Mutating a minibinder against a response regulator

The target is a response regulator transcription factor from Pseudomonadota, possibly just one domain of it.

Target sequence: MIRVLLAEDQAMVRGALSALLKLESDIEVLGSASEGESAWRELQRLKPDVLVTDIEMPGLTGLELAQRIQRHELPIKVIIVTTFARPGFLRRALDAGVSGYLLKDAPAENLAEALRTVHRGGRAIDPQLALEAWSDADPLNDRERHVLRLA

Starting binder: SAARRELRRVILELLDRIYAHNRLVHRYENGIPEDGRYATPRDIRRAMQAALDAHAAVKEAQRRV

Predicted starting complex, target first:
Amino acid sequence: MIRVLLAEDQAMVRGALSALLKLESDIEVLGSASEGESAWRELQRLKPDVLVTDIEMPGLTGLELAQRIQRHELPIKVIIVTTFARPGFLRRALDAGVSGYLLKDAPAENLAEALRTVHRGGRAIDPQLALEAWSDADPLNDRERHVLRLA
Amino acid sequence: SAARRELRRVILELLDRIYAHNRLVHRYENGIPEDGRYATPRDIRRAMQAALDAHAAVKEAQRRV
């Protein structure tokens, strides 16, 4: 059973993603949050296995949430779902210990499989976002390239 | 089950409609044309209505599961 917290500021997106994941027998949605600070409080209360978060939220961003989780050494994996590819954001997410990085407009059924991959200790990086990161000034080493192919 | 498959289908449609609306808002706010055409407030209102209609379909499908 993969225990999930969703952080998403748009109510209809938050509800739709929750309903979609609840169709999976191996996934439990523990709760959701509409803002980064409330997501931080809920992480500590609910202790999910995985946080699924948008980057752009009121208060703390999804990247700042990932940085807090890493700094506090919480055993919580992070999947970021983002509307747009932004230069440098994937590198910053990887540095913050993020395990998944997906586009929102990719097939939404990919989120359940990304959760399974991340829960097993892998990484789930959207190939489109990975390709853009490799064209930046911070090239990946061999281990990082291998992880991206497994996504 | 057929009811579960229909629920999944309408949830995915809802997400598609919401994301289409969000892309239109982004194009409108930033002056980004698509195929030589700029997004208008009417385009955004139409996309929002489609998302609301899809949301209602999800609620109805949930009642049948």
């Amino acid at each position: 059973m993969i225990r999930v917290l969703l952080a998403e500021d748009q109510a209809m997106v938050r509800g739709a993603l929750s309903a979609l994941l609840k169709l999976e027998s191996d996934i439990e949605v523990l709760g959701s949050a509409s803002e980064g600070e409330s997501a931080w409080r809920e992480l500590q209360r609910l202790k999910p296995d995985v946080l699924v978060t948008d980057i752009e939220m009121p208060g703390l961003t999804g990247l700042e949430l990932a940085q807090r989780i890493q700094r506090h050494e919480l055993p919580i994996k992070v999947i970021i779902v983002t509307t747009f590819a932004r230069p440098g954001f994937l590198r910053r997410a990887l540095d913050a210990g993020v395990s998944g990085y997906l586009l929102k407009d990719a097939p939404a059924e990919n989120l359940a499989e990304a959760l399974r991959t991340v829960h097993r200790g892998g990484r789930a990086i959207d190939p489109q976002l990975a390709l853009e990161a490799w064209s930046d000034a911070d090239p990946l080493n061999d281990r990082e390239r291998h992880v991206l192919r497994l996504a | 089950s057929a009811a579960r498959r229909e629920l999944r289908r309408v949830i995915l449609e809802l997400l598609d409609r919401i994301y289409a609306h969000n892309r239109l808002v982004h194009r409108y706010e930033n002056g980004i044309p698509e195929d030589g055409r700029y997004a208008t407030p009417r385009d955004i209102r139409r996309a929002m209505q489609a998302a609301l209609d899809a949301h209602a379909a999800v609620k109805e499908a949930q009642r049948r599961v």

All structures here are computed, and every statement about binding comes from a prediction of the interface rather than a measurement.

1. The binder variant carrying L12Q and A51L is predicted to bind far less avidly than the starting sequence. L12, on the binder's first helix, lies against target L20 and A108. Glutamine stays by A108 and hydrogen-bonds to its backbone, but loses L20. On the second helix, L51 reaches target M12 better than alanine does. The lost hydrophobic contact may outweigh these gains, though the two mutations cannot be separated.

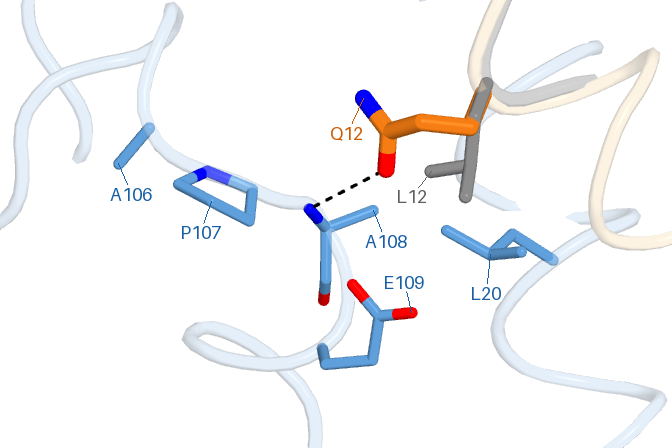
L12Q near target L20, A108 and E109, with the old side chain gray, the new one orange and target residues blue. Each close-up shows one of several predicted models, with close polar atoms joined by dashes; the text goes by what most predictions agree on, which may be fewer bonds.

2. R4E and I11V together are expected to lower affinity. Glutamate remains beside target L23 but cannot donate the hydrogen bond that R4 makes to its backbone. Binder I11 spans target A16, A19 and L20, and the shorter valine lets go of A19. Either loss could account for the decline.

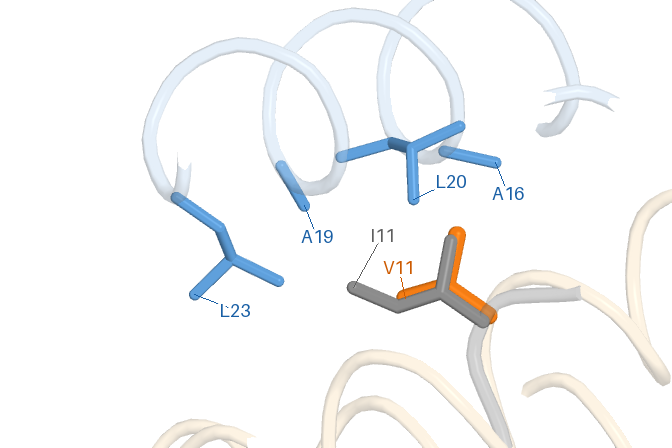
I11V with target A16, A19, L20 and L23.

3. With I11T and R23K, the modelled association deteriorates sharply. Threonine, like valine, falls short of target A19, and it also brings a hydroxyl to a nonpolar surface. Binder K23 forms a salt bridge with target D105, which the arginine only grazes. I suspect the damage at position 11 outweighs that new charge pair.

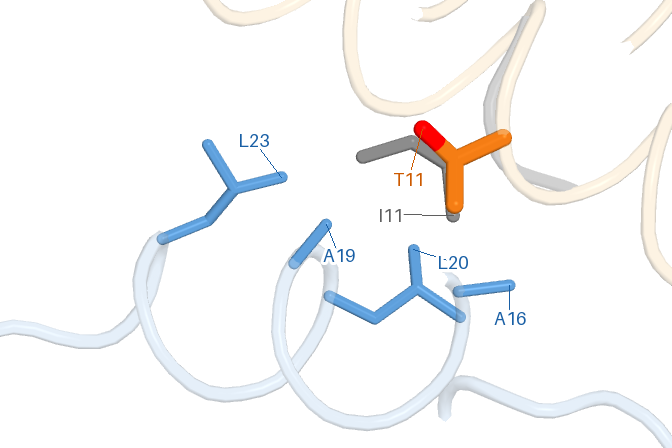
I11T with target A16, A19, L20 and L23.

4. Once L7Y and D35G are made, the binder is predicted to grip the target more tightly. Tyrosine rests on target L23 as leucine does, perhaps covering it better with its broad ring. Position 35 is in the binder's loop and has no lasting target contact either way, so any benefit from glycine would be indirect. This candidate becomes the parent sequence, with both mutations carried forward.

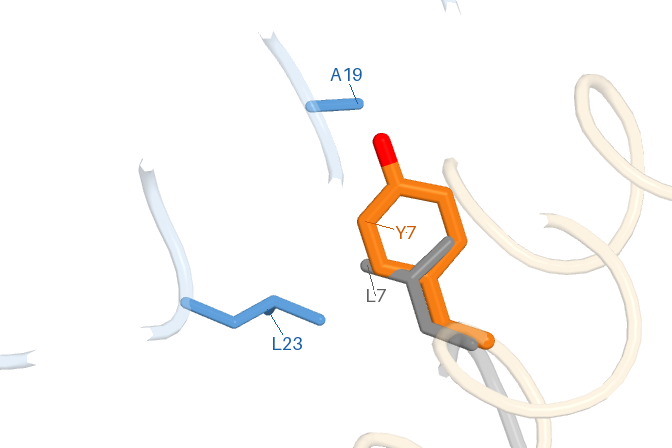
L7Y beside target A19 and L23.

5. The Y7N and R8Y variant is likely to bind much less avidly than the parent sequence. In the parent, Y7 and R8 both lean on target L23. The variant cannot be placed reliably on the target, so its contacts are unknown. Asparagine offers little nonpolar surface, and tyrosine at position 8 removes a charge that pairs with target E24 in the starting design.

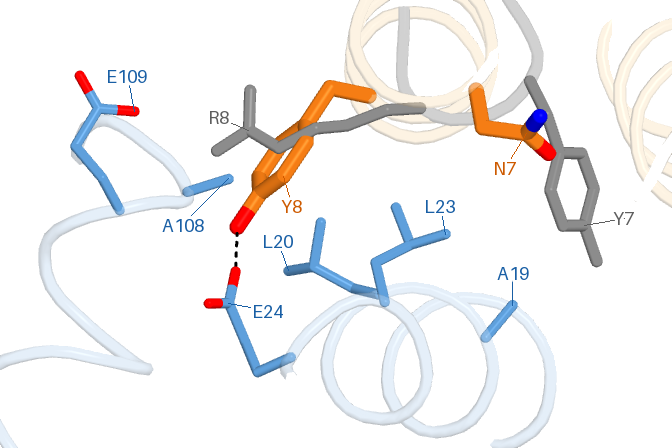
Y7N and R8Y near target L20, L23 and E24.

6. L12F with L52Y is expected to reduce affinity. Phenylalanine keeps the leucine's contacts with target L20 and A108, and tyrosine on the second helix keeps the contact with target M12. With the partners unchanged, the contacts do not explain the drop, although one or both rings may fit less comfortably than leucine.

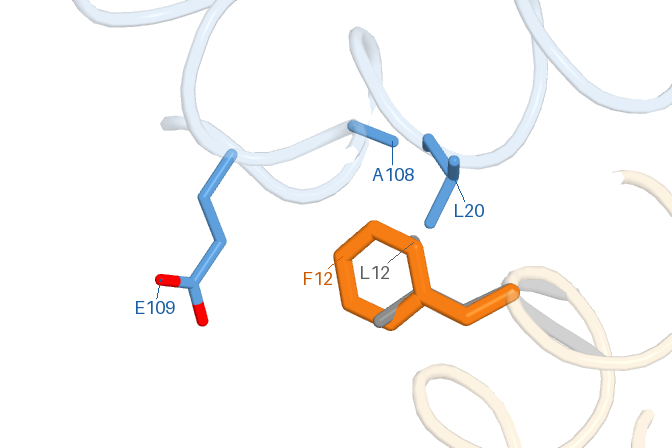
L12F with target L20, A108 and E109.

7. With I18W and Y19E, the predicted association weakens greatly. In the parent, I18 sits against target M12 and V13, while Y19 lies against V13 and the loop residue K104. The candidate has no dependable bound structure. Tryptophan may crowd the site, and glutamate replaces an aromatic surface with a charge next to V13.

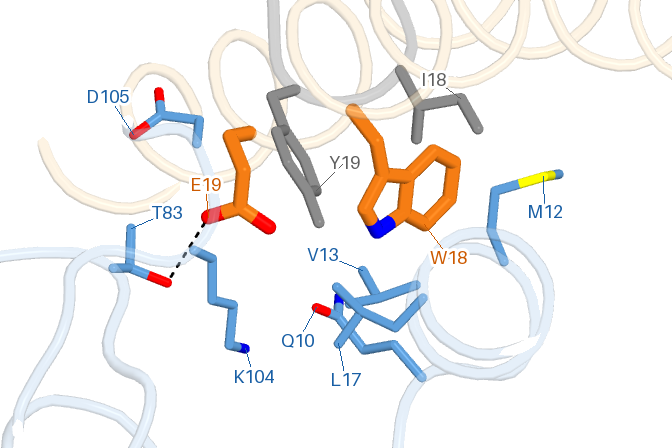
I18W and Y19E near target M12, V13 and K104.

8. Once R4F and H55V are in place, the binder should hold the target far more loosely, according to the model. Phenylalanine still touches target L23 but has no side-chain donor for its backbone. On the second helix, valine scarcely reaches target M12, which H55 contacts well. Both changes plausibly contribute.

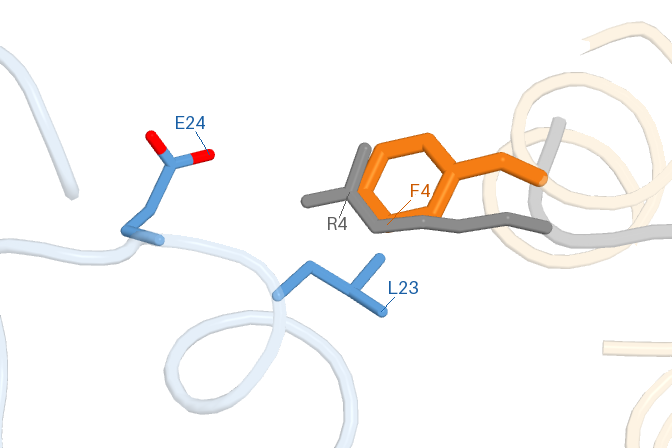
R4F beside target L23 and E24.

9. The R4K and L12R variant is predicted to bind far less avidly than the parent sequence. Lysine preserves the charge at position 4 yet misses the hydrogen bond to the backbone of target L23, which suggests that arginine's reach and geometry matter. R12 gives up target L20 and A108 for a salt bridge with E109, and binder Y19 picks up target D105. As with glutamine, a polar gain at position 12 comes at the expense of L20.

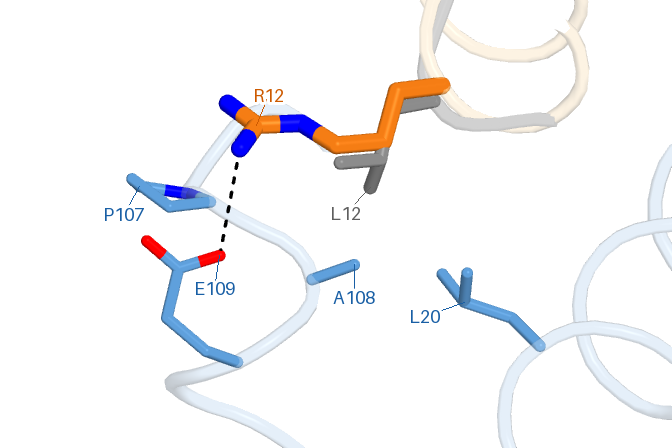
L12R with target L20, A108 and E109.

10. R8E and L14V are expected to cut affinity substantially. E8 still lies against target L23, but it puts a negative charge near target E24 and E109, so repulsion is a reasonable guess. Binder L14 only brushes target M12 and A16, and valine retains just the faint touch on A16. Binder Y19 again gains target D105, without rescuing the candidate.

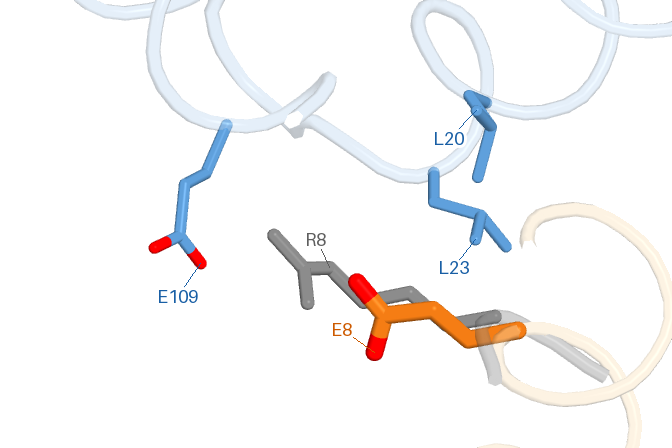
R8E near target L20, L23 and E109.

11. With L14A and L15Y, the computed association falls off steeply. L14 is peripheral, but L15 sits centrally against target V13, A16 and L17. No trustworthy binding arrangement emerges for the variant. A large ring with a hydroxyl may not fit the leucine's site, though trimming L14 could also contribute.

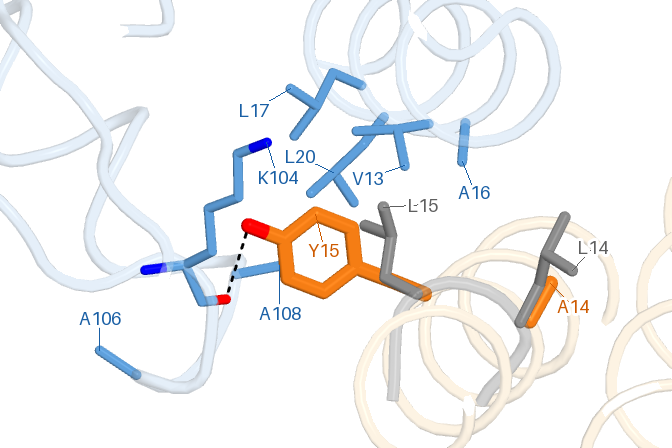
L14A and L15Y near target V13, A16, L17 and L20.

12. Once R8Y and H55I are introduced, the predicted grip is much looser than the parent's. The original residues contact target L23 and M12, respectively, and the variant's position on the target is uncertain. Both candidates containing R8Y behave this way, which casts suspicion on it, but each has a second mutation at the interface.

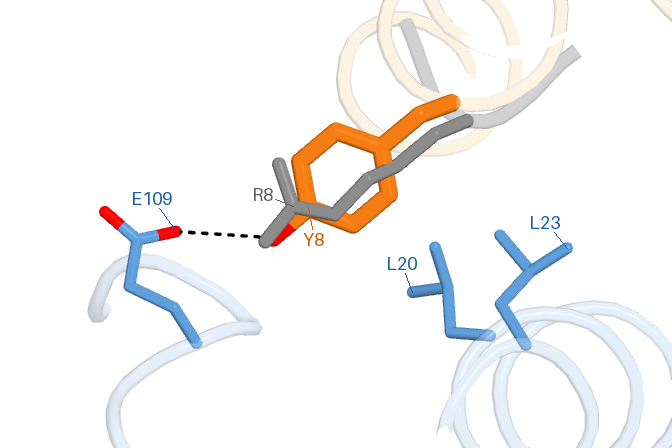
R8Y near target L20, L23 and E109.

13. The Y7E and L14M variant is likely to bind far less avidly than the parent sequence. Methionine turns the leucine's glancing contacts with target M12 and A16 into firmer ones, and glutamate still touches target L23. The contacts alone therefore do not explain the loss. A carboxylate may simply be a poor substitute for an aromatic ring against leucine.

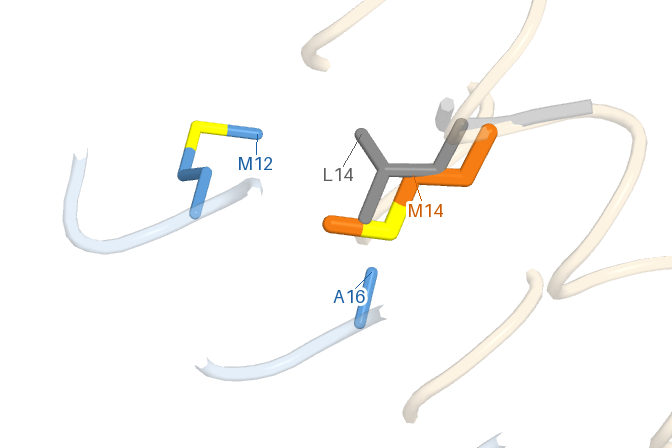
L14M with target M12 and A16.

14. I11P and L15A are expected to lower affinity drastically. Between them, binder I11 and L15 cover target V13, A16, L17, A19 and L20, and the variant finds no convincing way to dock. Proline lacks the amide hydrogen needed within a helix and probably distorts it, while alanine removes most of a central hydrophobic side chain.

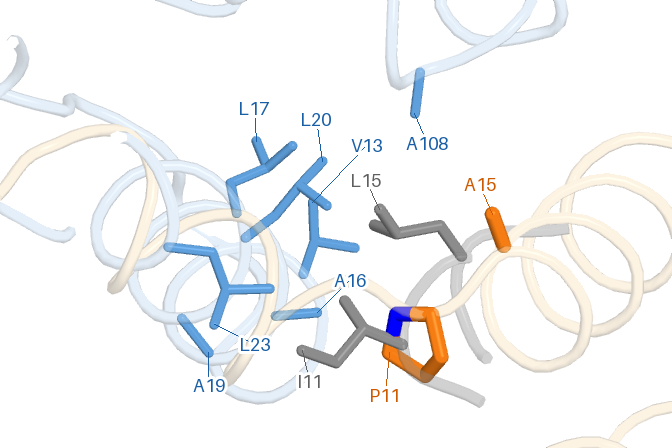
I11P and L15A, laid onto the parent's pose, near target V13, A16, L17, A19 and L20.

15. With I18L and P33K, the modelled association improves. Leucine contacts target M12 and V13 just as isoleucine does, and position 33, in the binder's loop, makes no persistent contact before or after. The contacts leave the gain unexplained, though leucine suits a helix better and may settle more easily here. Both mutations pass into the new parent sequence.

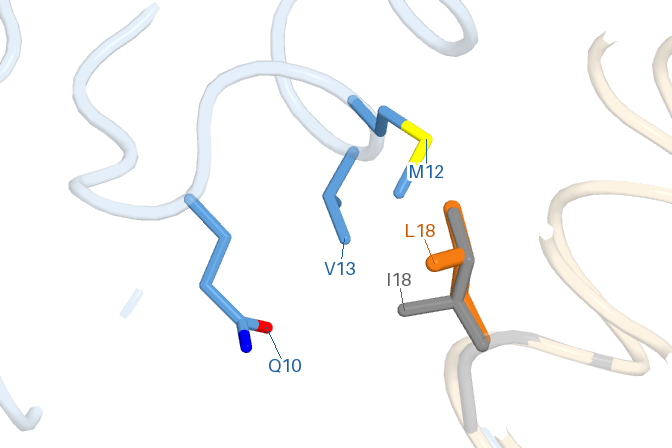
I18L with target Q10, M12 and V13.

16. Once Y7L and V10A are made, the binder is predicted to grip more loosely than the parent sequence. The restored leucine only skims target L23, while position 10 has no stable target contact as either residue. Binder R8 regains its salt bridge with target E24, yet the candidate still loses ground. This supports tyrosine at position 7, although V10A could be affecting the helix.

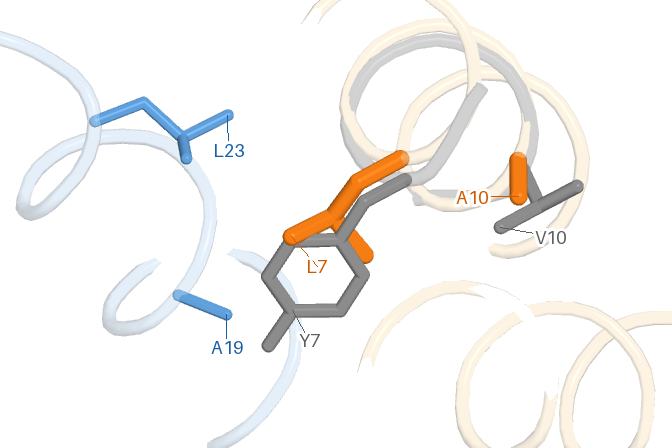
Y7L and V10A, with target A19 and L23.

17. The M48K and A57V variant is predicted to bind more avidly than the parent sequence. Both positions are on the binder's second helix, and neither makes a sustained target contact before or after mutation. The interface offers no explanation, and an effect on the binder's own fold is only a possibility. This becomes the parent sequence, keeping both changes.

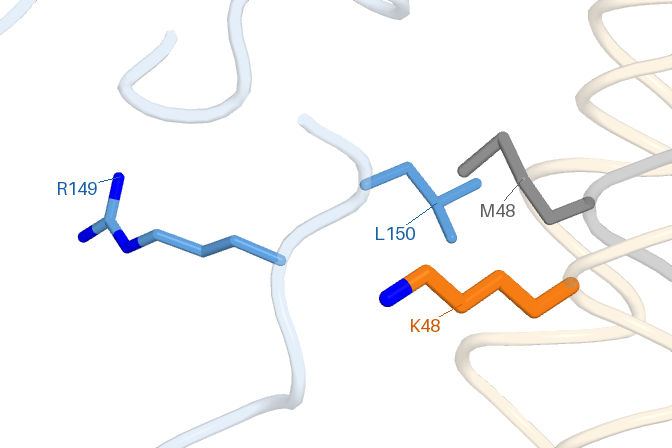
M48K, with target R149 and L150.

18. I44L and L52I are expected to leave affinity about intact. Binder position 44 has no regular target contact with either side chain. Isoleucine at position 52 gives up the leucine's contact with target M12, so that contact appears dispensable, perhaps because binder L18 and H55 also meet M12. The parent sequence is retained.

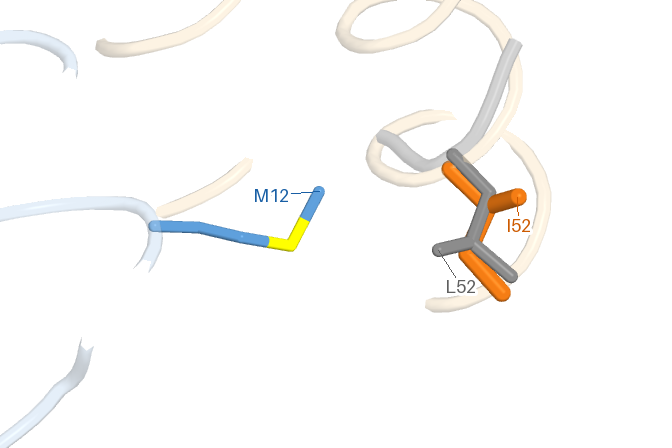
L52I beside target M12.

19. With Y19E and H26W, the predicted association deteriorates. Glutamate stays against target K104, with no salt bridge evident, and loses the tyrosine's contact with target V13. Tryptophan contacts target F84 as histidine does. The loss of V13 is the more visible explanation, though the larger ring at position 26 may share responsibility.

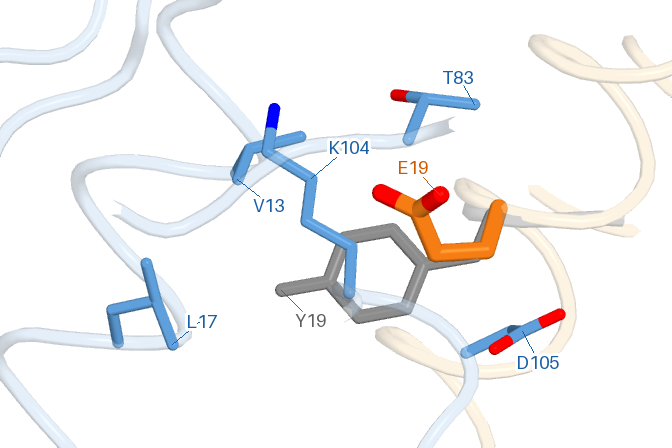
Y19E with target V13, K104 and D105.

The best design is candidate 17, which carries L7Y, I18L, P33K, D35G, M48K and A57V. Its interface is modelled with confidence, and it is predicted to bind far better than the starting binder.

Final binder: SAARREYRRVILELLDRLYAHNRLVHRYENGIKEGGRYATPRDIRRAKQAALDAHAVVKEAQRRV

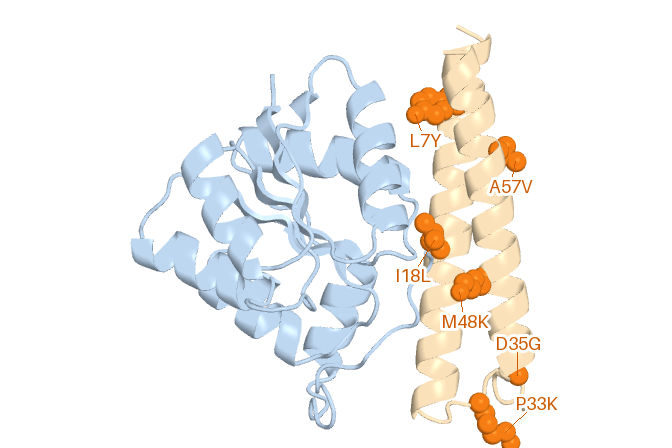
The final complex, with the target pale blue, the binder pale orange and side chains that differ from the start shown as orange spheres.

The predictions favor a binder that lays an intact helix along the target's hydrophobic stretch from M12 to L23. Its core is aliphatic: binder I11 against A16, A19 and L20, L12 against L20 and A108, L15 against V13, A16 and L17, and L18 against M12 and V13. Tyrosines flank this core, Y7 on target L23 and Y19 on target V13 and K104.

At one end, the models prefer arginines, with binder R4 hydrogen-bonding to the backbone of target L23 and R8 able to pair with target E24. At the other, binder H26 meets target F84, and binder N22, never mutated, hydrogen-bonds to target Q10. From the second helix, H55 seems worth keeping against target M12, whereas L52 appears less important.

Since mutations always come in pairs, these preferences are inferences. The predictions argue against shortening the core side chains, replacing them with bulky rings or polar groups, putting proline in the binding helix, or placing glutamate at binder positions 4, 7, 8 or 19. They give no support to trading hydrophobic contact for a new hydrogen bond or salt bridge at the rim.